The target is a HAD family phosphatase from Candidatus Roizmanbacteria.

Target sequence: MSSFDYNSSMIKAAFFDLDETLINAEHAHKAATEKAFAVFGYDYSEERKKSPNHISMGKRVYDNLKARRDGAGISEEQMPMDKLLDIREGYFLSFMKDEIVLLEGAREILEVMKRKHIITAIVSSGTKKYVELVMDIFKLRNDIHFIITGDDVERGKPDPECYLKAYDQALNELKDLHNQECIVFEDTESGITAGKKAGMRVVYIPTSTSVPPINYLPDYTIGSLLSFKTEVLI

Starting nanobody, numbered sequentially along the chain rather than by an antibody scheme: QVQLQESGGGLVQAGGSLRLSCAGSGRNVRMRNVAWFRQAPGKEREFVSSIDWVEGLIVYRDSVKGRFTIARDNAANAVYLQMNSLKPEDTAVYYCAAIIPGSPGTYWGQGTQVTVSS

In silico complex, binder last:
């Protein structure tokens, strides 16, 4: 059964969220945040119980940490953001090598993009340092044309800025590109919203806690990257 | 030229059931990702459930999981939302939304009212 027919559409660029789309890093992120809060004497796991996680994944680490600190009523004097961020990053980097895995289908889909000459990028809310380290760990540099990171944008997801910057960079390699010729792979409400607001096609890969955005329906919903039908691309 | 038509709304007592239907009109309408959204007075529109027609993957909003069932009917070219154990909080206008391959954007129906009385 053919997935569908794009009569006039051809995908020329593919933009992948990193966390929970190409890799599983949820445990490492969670553990790092818990350890960092604990340095200041706060039990982050207890705060998580009081407010089950709907402070969305897909946002920048700073935005996430600030929202959680402020939501817990913790002042800048008690827990300075610059120190919290530094401590958290130190724990996260120490956990990464043992705690993150490449998701099934990730290598296969990147190989398809390469074979079809599709400009391919990672568009992540993470820092440049983090994204580059992940690419080194999993040897992805030959499969990825460029990256857009949380360091590259003024406003994080769900703002479309990150995907619009990815579009602009893809134009450096392409003579002609329409936003509907870009396909976004995302697992979060904020990421889907960012991609749809950028005018792009969005593939949603839900996690057990994900809910699609209120006003934006993703173009496709698949259970894993292994389920992706390459007919979508042409 | 493609239009989505919802049906099956109405008034029902708490604990009751309704079945909503969404069908595409027009020649060769092939829906892909189809979803139900709802909007209560004074609130933002919210996601209820979706089904990817080809993959068959279903997503539910947590608050309706176990009570609502989304399904497709290939012969009728329709998507249904079976709503059981209805609560007053489910009162809203229910909208069907769909992606139609080969056409830009998201297609929306006009909505059908569901009212759950206590």
């Amino acid at each position: 059964m053919s997935s569908f027919d794009y009569n006039s559409s051809m995908i020329k660029a593919a933009f992948f969220d990193l966390d929970e789309t190409l890799i599983n890093a949820e445990h490492a992120h969670k553990a790092a945040t818990e350890k960092a809060f604990a340095v200041f004497g706060y039990d982050y796991s207890e705060e998580r119980k009081k407010s089950p996680n709907h402070i969305s994944m897909g946002k920048r680490v700073y935005d996430n940490l600030k929202a959680r600190r402020d939501g817990a009523g913790i002042s800048e004097e008690q827990m300075p953001m610059d120190k919290l961020l530094d401590i958290r990053e130190g724990y996260f980097l120490s956990f990464m090598k043992d705690e993150i895995v490449l998701l099934e289908g990730a290598r296969e889909i990147l190989e398809v993009m390469k074979r079809k000459h599709i400009i391919t990028a990672i568009v992540s809310s993470g820092t440049k340092k983090y994204v580059e380290l992940v690419m080194d760990i999993f040897k992805l540099r030959n499969d990825i044309h460029f990256i857009i990171t949380g360091d590259d944008v003024e406003r994080g997801k769900p703002d479309p800025e990150c995907y619009l910057k990815a579009y602009d960079q893809a134009l450096n390699e392409l003579k002609d590109l329409h936003n509907q010729e870009c396909i976004v792979f995302e697992d979060t409400e904020s990421g889907i919203t960012a991609g749809k607001k950028a005018g792009m096609r969005v593939v949603y890969i839900p996690t057990s806690t994900s809910v699609p955005p209120i006003n934006y329906l993703p173009d496709y919903t698949i259970g894993s990257l292994l389920s992706f039908k390459t007919e979508v691309l042409i | 030229q493609v239009q989505l038509q919802e049906s099956g709304g109405g008034l029902v007592q708490a604990g009751g059931s309704l079945r909503l239907s969404c069908a595409g009109s027009g020649r060769n309408v092939r829906m892909r990702n189809v979803a139900w959204f709802r909007q209560a007075p004074g609130k933002e529109r919210e996601f209820v459930s979706s089904i990817d027609w080809v993959e068959g993957l279903i997503v539910y909003r947590d608050s309706v999981k176990g009570r609502f069932t989304i399904a497709r009917d290939n012969a009728a070219n329709a998507v249904y939302l079976q709503m059981n154990s209805l609560k007053p909080e489910d009162t809203a206008v229910y909208y069907c939304a769909a992606i139609i391959p080969g056409s830009p954007g998201t297609y929306w129906g006009q909505g059908t009212q569901v009212t759950v009385s206590s």

All structures and outcomes here come from computational prediction, and none is measured in an assay.

The first mutant swaps D to E at position 52, in the binder's CDR2, and is predicted to diminish binding sharply. D52 rests against target T221 and hydrogen bonds to its backbone, whereas with E52 the binder cannot be placed reliably. The charge is unchanged, so the extra methylene may be more than this site can fit. The starting design remains the incumbent.

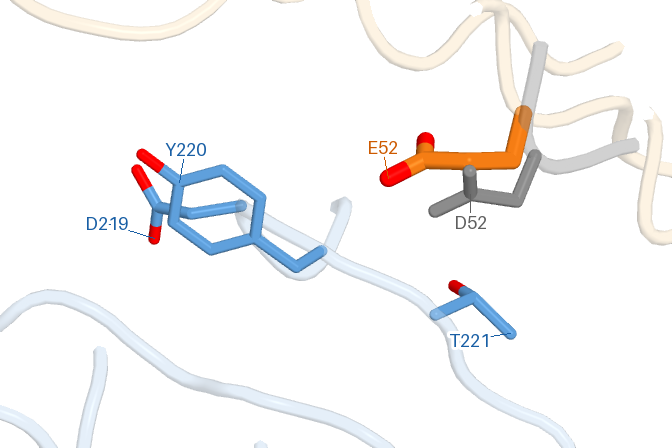
D to E at binder position 52, with the old side chain in gray, the new one in orange, and target D219, Y220 and T221 in blue. Throughout, dashed lines are the polar contacts of just the one model drawn; the discussion ignores those that don't recur across predictions.

Swapping R to Y at position 32, in CDR1, brings a large predicted loss of binding. R32 lies against target Y220, but the mutant yields no trustworthy arrangement from which to read new contacts. A rigid, neutral ring may be a poor substitute for a flexible, positive side chain here.

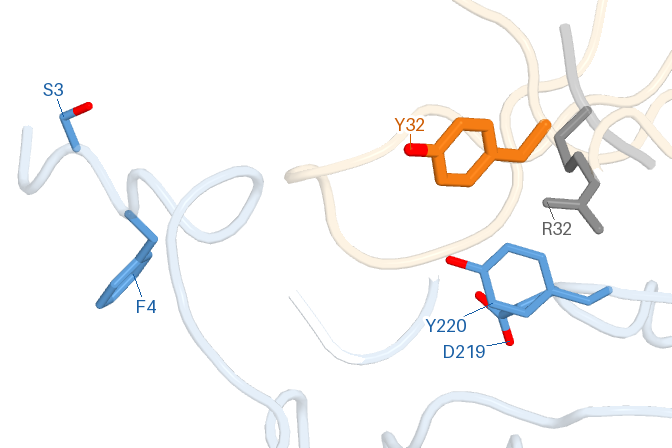
R to Y at binder position 32, with target S3, F4, D219 and Y220.

The next mutant combines L to F at position 57, in CDR2, with I to T at position 99, in CDR3, and is predicted to boost binding. F57 keeps the leucine's contacts with target P206 and T221, and its broader ring also reaches I222 and G223. T99 meets target L217 and D219 as the isoleucine does, while adding a hydrogen bond to the D219 backbone. Binder N33, E55 and P104 gain contacts with target Y220, K229 and Q180, respectively. Either swap could account for the gain, and both enter the new incumbent.

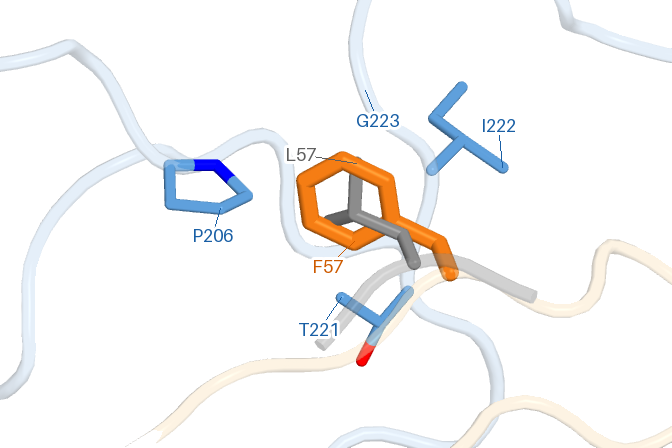
L to F at binder position 57, with target P206, T221, I222 and G223.

With N to I at position 33, in CDR1, predicted binding falls far below the incumbent's. N33 hydrogen bonds to target T221 and the P218 backbone while touching L217 and Y220. Isoleucine retains that packing and adds D219, but its nonpolar side chain makes neither bond. The bond from binder T99 to the target D219 backbone also disappears. Extra packing, including binder F37 against target L217, apparently cannot replace these polar links.

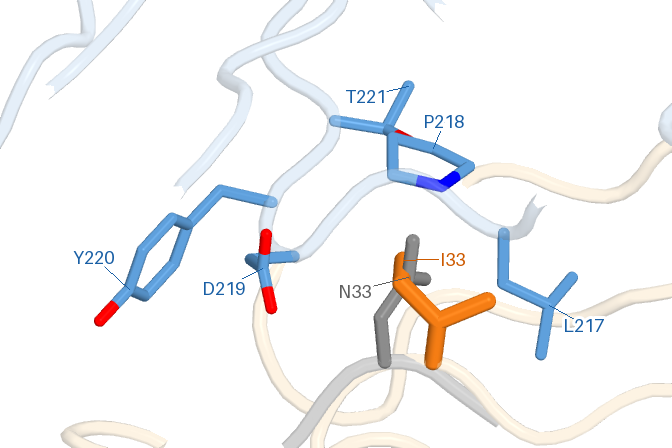
N to I at binder position 33, with target L217 through T221.

A swap of T to H at position 99 is predicted to diminish binding greatly. Histidine still hydrogen bonds to target D219 and now reaches Y220, but it gives up the threonine's backbone bond and its contact with L217. Binder A35 also parts from target L217, and binder E55 from target K229. The ring may be too bulky to let the surrounding residues settle.

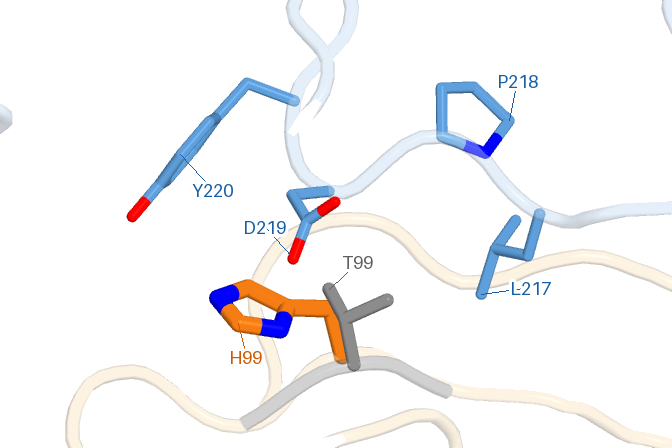
T to H at binder position 99, with target L217, P218, D219 and Y220.

Changing E to G at position 55, in CDR2, is predicted to boost binding. The glutamate leans on target I222 and K229, whereas glycine only grazes K229. The binder shifts, and its R32 now packs against target D219 and forms a salt bridge with it, although it also approaches the like charge of target R201. Binder F47 and P104 lose their contacts with target P213 and Q180, respectively. Removing the side chain plausibly gives the loop the room or flexibility to seat better overall. This mutant becomes the incumbent.

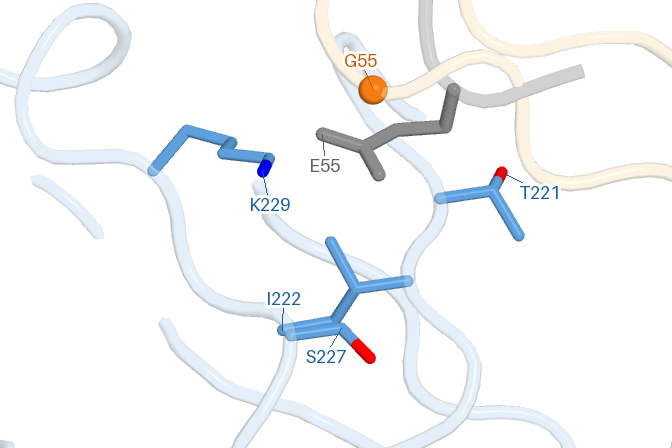
E to G at binder position 55, with target T221, I222, S227 and K229.

Pairing V to F at position 29, in CDR1, with G to D at position 105, in CDR3, lowers predicted binding. Neither residue at 29 holds a lasting contact with the target, and D105 loses the glycine's faint touch on target N215. The larger changes are indirect: binder R32 loses its packing and salt bridge with target D219, and binder N33 loses a backbone-to-backbone hydrogen bond to the same residue. This suggests a disturbed CDR1, though the mutant cannot separate the two swaps.

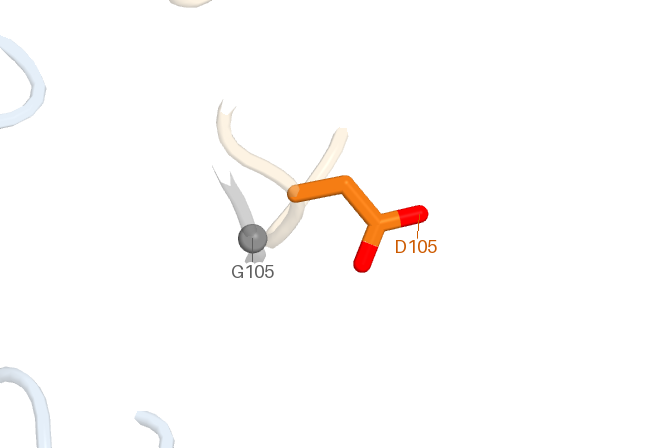
G to D at binder position 105, with the old binder overlaid on the new pose and no target residue near enough to draw.

The swap of I to L at position 100, in CDR3, leaves predicted binding about the same. Neither isomer engages the target consistently, which probably explains why moving the side chain's branch point matters little. The incumbent keeps I100.

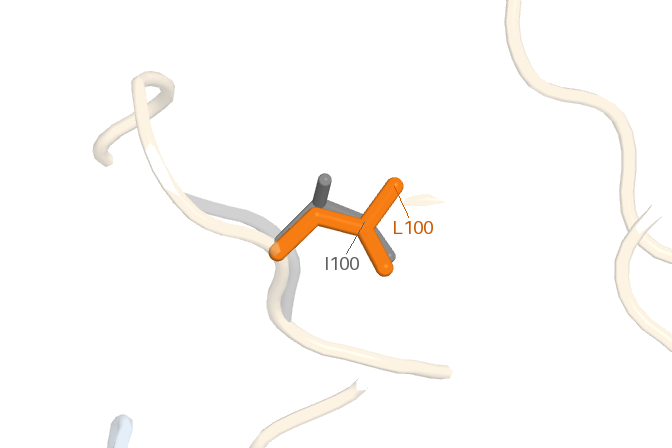
I to L at binder position 100, with no target residue near enough to draw.

On its own, G to D at position 105 has no clear effect on predicted binding. The glancing contact with target N215 goes, as do hydrogen bonds from binder T99 and T106 to the backbones of target P218 and N215, respectively. Binder P104 meanwhile gains contacts with target Q180 and G199, perhaps in compensation. The swap is not kept, but its neutrality points toward F29 as the likelier source of the earlier pair's loss.

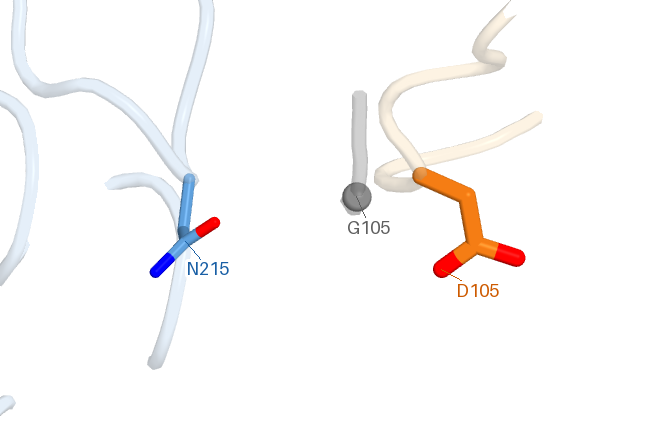
G to D at binder position 105, with target N215.

A mutant carrying W to L at position 53, in CDR2, and T to V at position 99 is predicted to bind about as well as the incumbent. Position 53 has no persistent target contact with either side chain. In the incumbent's shifted pose, T99 touches target L217, P218 and D219 and hydrogen bonds to the P218 backbone. Valine, similar in shape but lacking the hydroxyl, keeps only the L217 and D219 packing. A few other contacts lapse, including the backbone bond between binder N33 and target D219, at no evident cost. Neither swap is adopted.

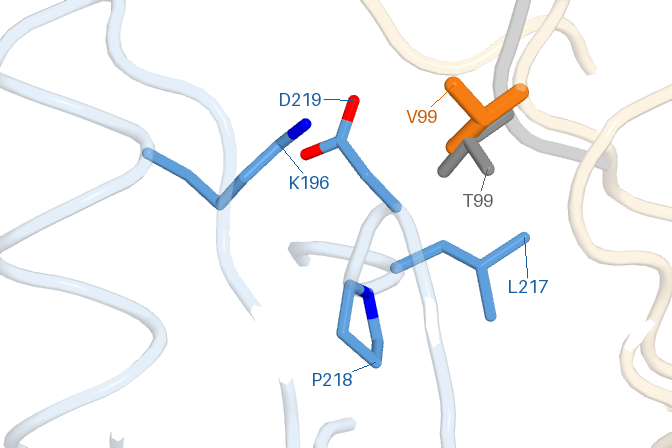
T to V at binder position 99, with target K196, L217, P218 and D219.

After I to T at position 58, in CDR2, predicted binding is essentially unchanged. Unlike its neighbour F57, this residue makes no stable contact with the target in either form. Binder F37 loses its contact with target L217 without an apparent penalty, and the incumbent stands.

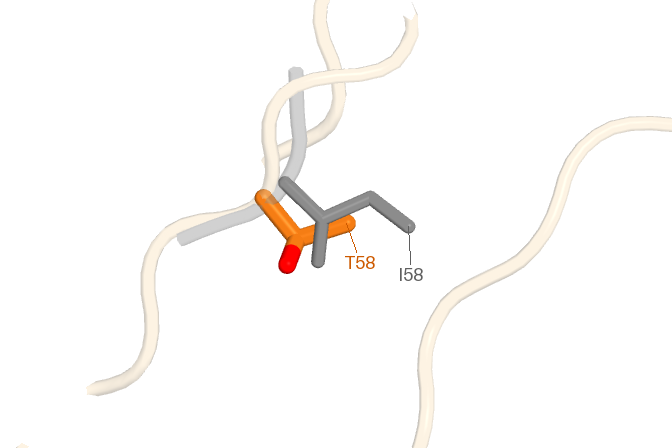
I to T at binder position 58, with no target residue close enough to show.

Combining T to V at position 99 with I to L at position 100 leaves predicted binding level with the incumbent's. V99 again sits against target L217 and D219 without the bond to P218, and L100 finds no regular partner. Binder P104 gains a contact with target G199, while binder T106 loses its bond to the target N215 backbone. In this pose, compact size seems to matter more at 99 than the hydroxyl does. The pair is not carried forward.

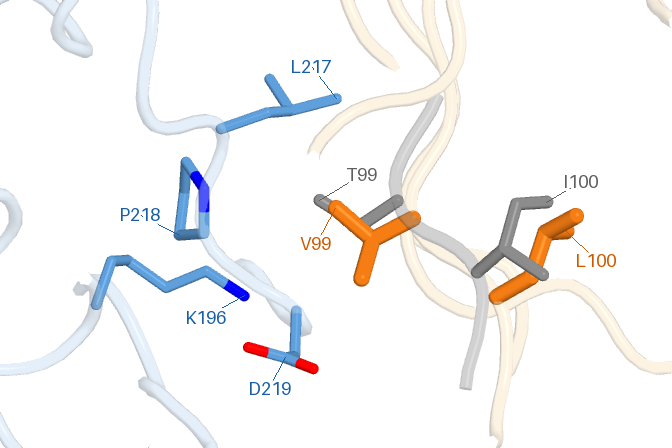
T to V at binder position 99 and I to L at position 100, with target K196, L217, P218 and D219.

Together, A to P at position 35, in CDR1, and G to N at position 55 are predicted to diminish binding severely. Proline preserves the alanine's contact with target L217. Asparagine goes well beyond the glycine's light touch, meeting target I222 and K229 and bonding to the K229 backbone. However, binder N33 loses its backbone bond to target D219, and binder T99 loses both its bond to target P218 and its packing on D219. Proline may distort the binder's backbone, or a side chain at 55 may undo the benefit of glycine, but neither is isolated here.

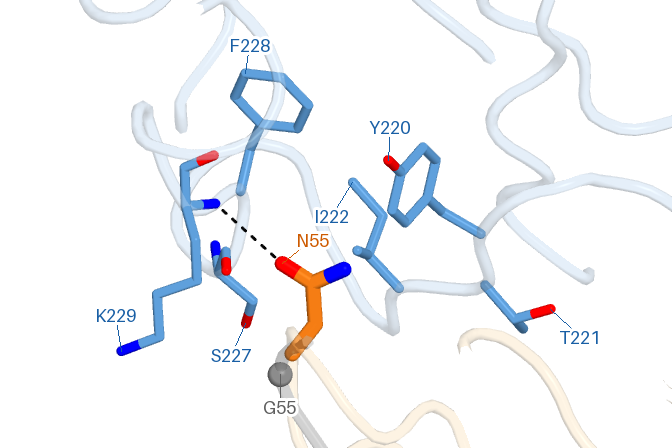
G to N at binder position 55, with target Y220 through I222 and S227 through K229.

Swapping D to S at position 52 is expected to weaken binding. Serine maintains both the packing on target T221 and the hydrogen bond to its backbone, but lacks the contact with Y220 that aspartate makes in the incumbent. Since the longer glutamate also fares badly, the site appears to suit aspartate's particular reach.

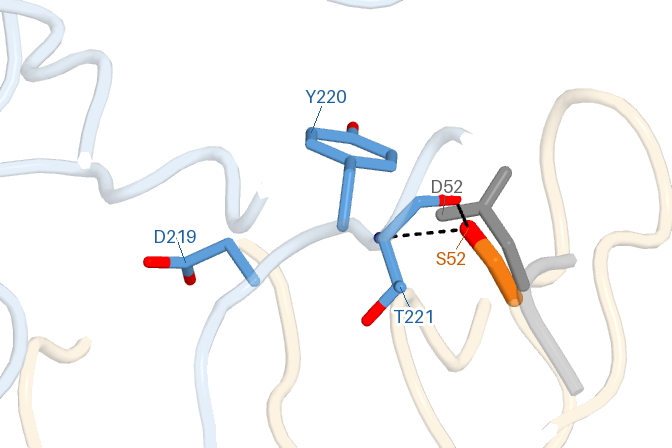
D to S at binder position 52, with target D219, Y220 and T221.

When V to F at position 29 accompanies W to L at position 53, the mutant is predicted to diminish binding. Neither position engages the target steadily, before or after. Yet target D219 again loses its salt bridge and packing with binder R32, along with its backbone bond to binder N33. Both mutants containing F29 share this pattern, suggesting that the larger residue unsettles CDR1, although it is not tested alone.

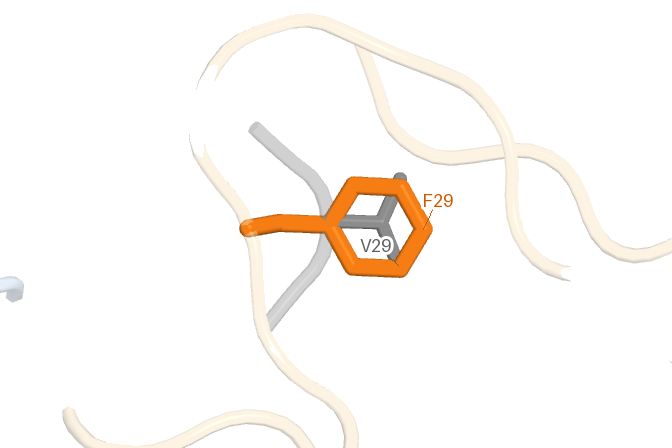
V to F at binder position 29, with no target residue close enough to show.

The combination of R to H at position 32 and T to S at position 106, in CDR3, reduces predicted binding. H32 still lies against target Y220, but lacks the arginine's hydrogen bond to it and its salt bridge with D219. T106 packs against target L217 and hydrogen bonds to the backbone from I214 through L217, whereas serine merely brushes L217. Threonine's methyl group may help hold its hydroxyl in place. The backbone bond from binder N33 to target D219 is also lost. Both swaps remove contacts, so either may contribute.

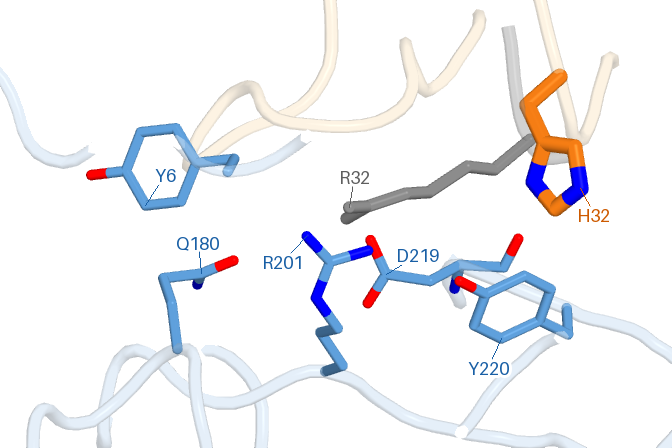
R to H at binder position 32, with target Y6, Q180, R201, D219 and Y220.

The best design overall carries E to G at position 55, L to F at position 57 and I to T at position 99. It is predicted to bind better than the starting nanobody, and its interface is modelled with moderate confidence.

Final sequence: QVQLQESGGGLVQAGGSLRLSCAGSGRNVRMRNVAWFRQAPGKEREFVSSIDWVGGFIVYRDSVKGRFTIARDNAANAVYLQMNSLKPEDTAVYYCAATIPGSPGTYWGQGTQVTVSS

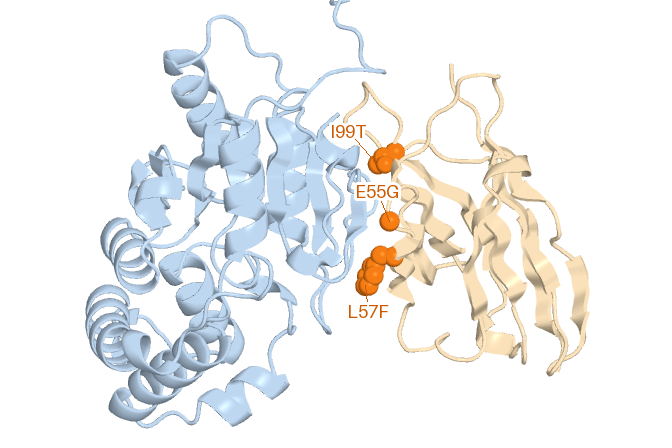
The final complex, with the target in pale blue, the binder in pale orange and the side chains that differ from the start as orange spheres.

The predictions favor a binder that follows the target from P212 to G223, hydrogen bonding to its exposed backbone while covering its nonpolar side chains. The polar contacts are best served by asparagine at binder position 33, for target P218 and T221, and by aspartate at 52, for Y220 and T221. A long, positive arginine at 32 suits target D219 and Y220, and threonine at 106 probably suits the target backbone from I214 to L217. Around these, binder A35, F37, R45, F47 and W108 together cover target P212, I214 and L217.

The favored design also has glycine at 55, an aromatic ring at 57 over target P206 and T221 through G223, and a compact threonine or valine at 99, although the gain from F57 and T99 is seen only jointly. Binder positions 53, 58, 100 and 105 tolerate the swaps tried without a predicted benefit. The predictions argue against lengthening or shortening D52, making position 33 nonpolar, or placing a ring at 32 or 99. Less certainly, they also disfavor a bulky residue at 29 and proline at 35 when paired with asparagine at 55.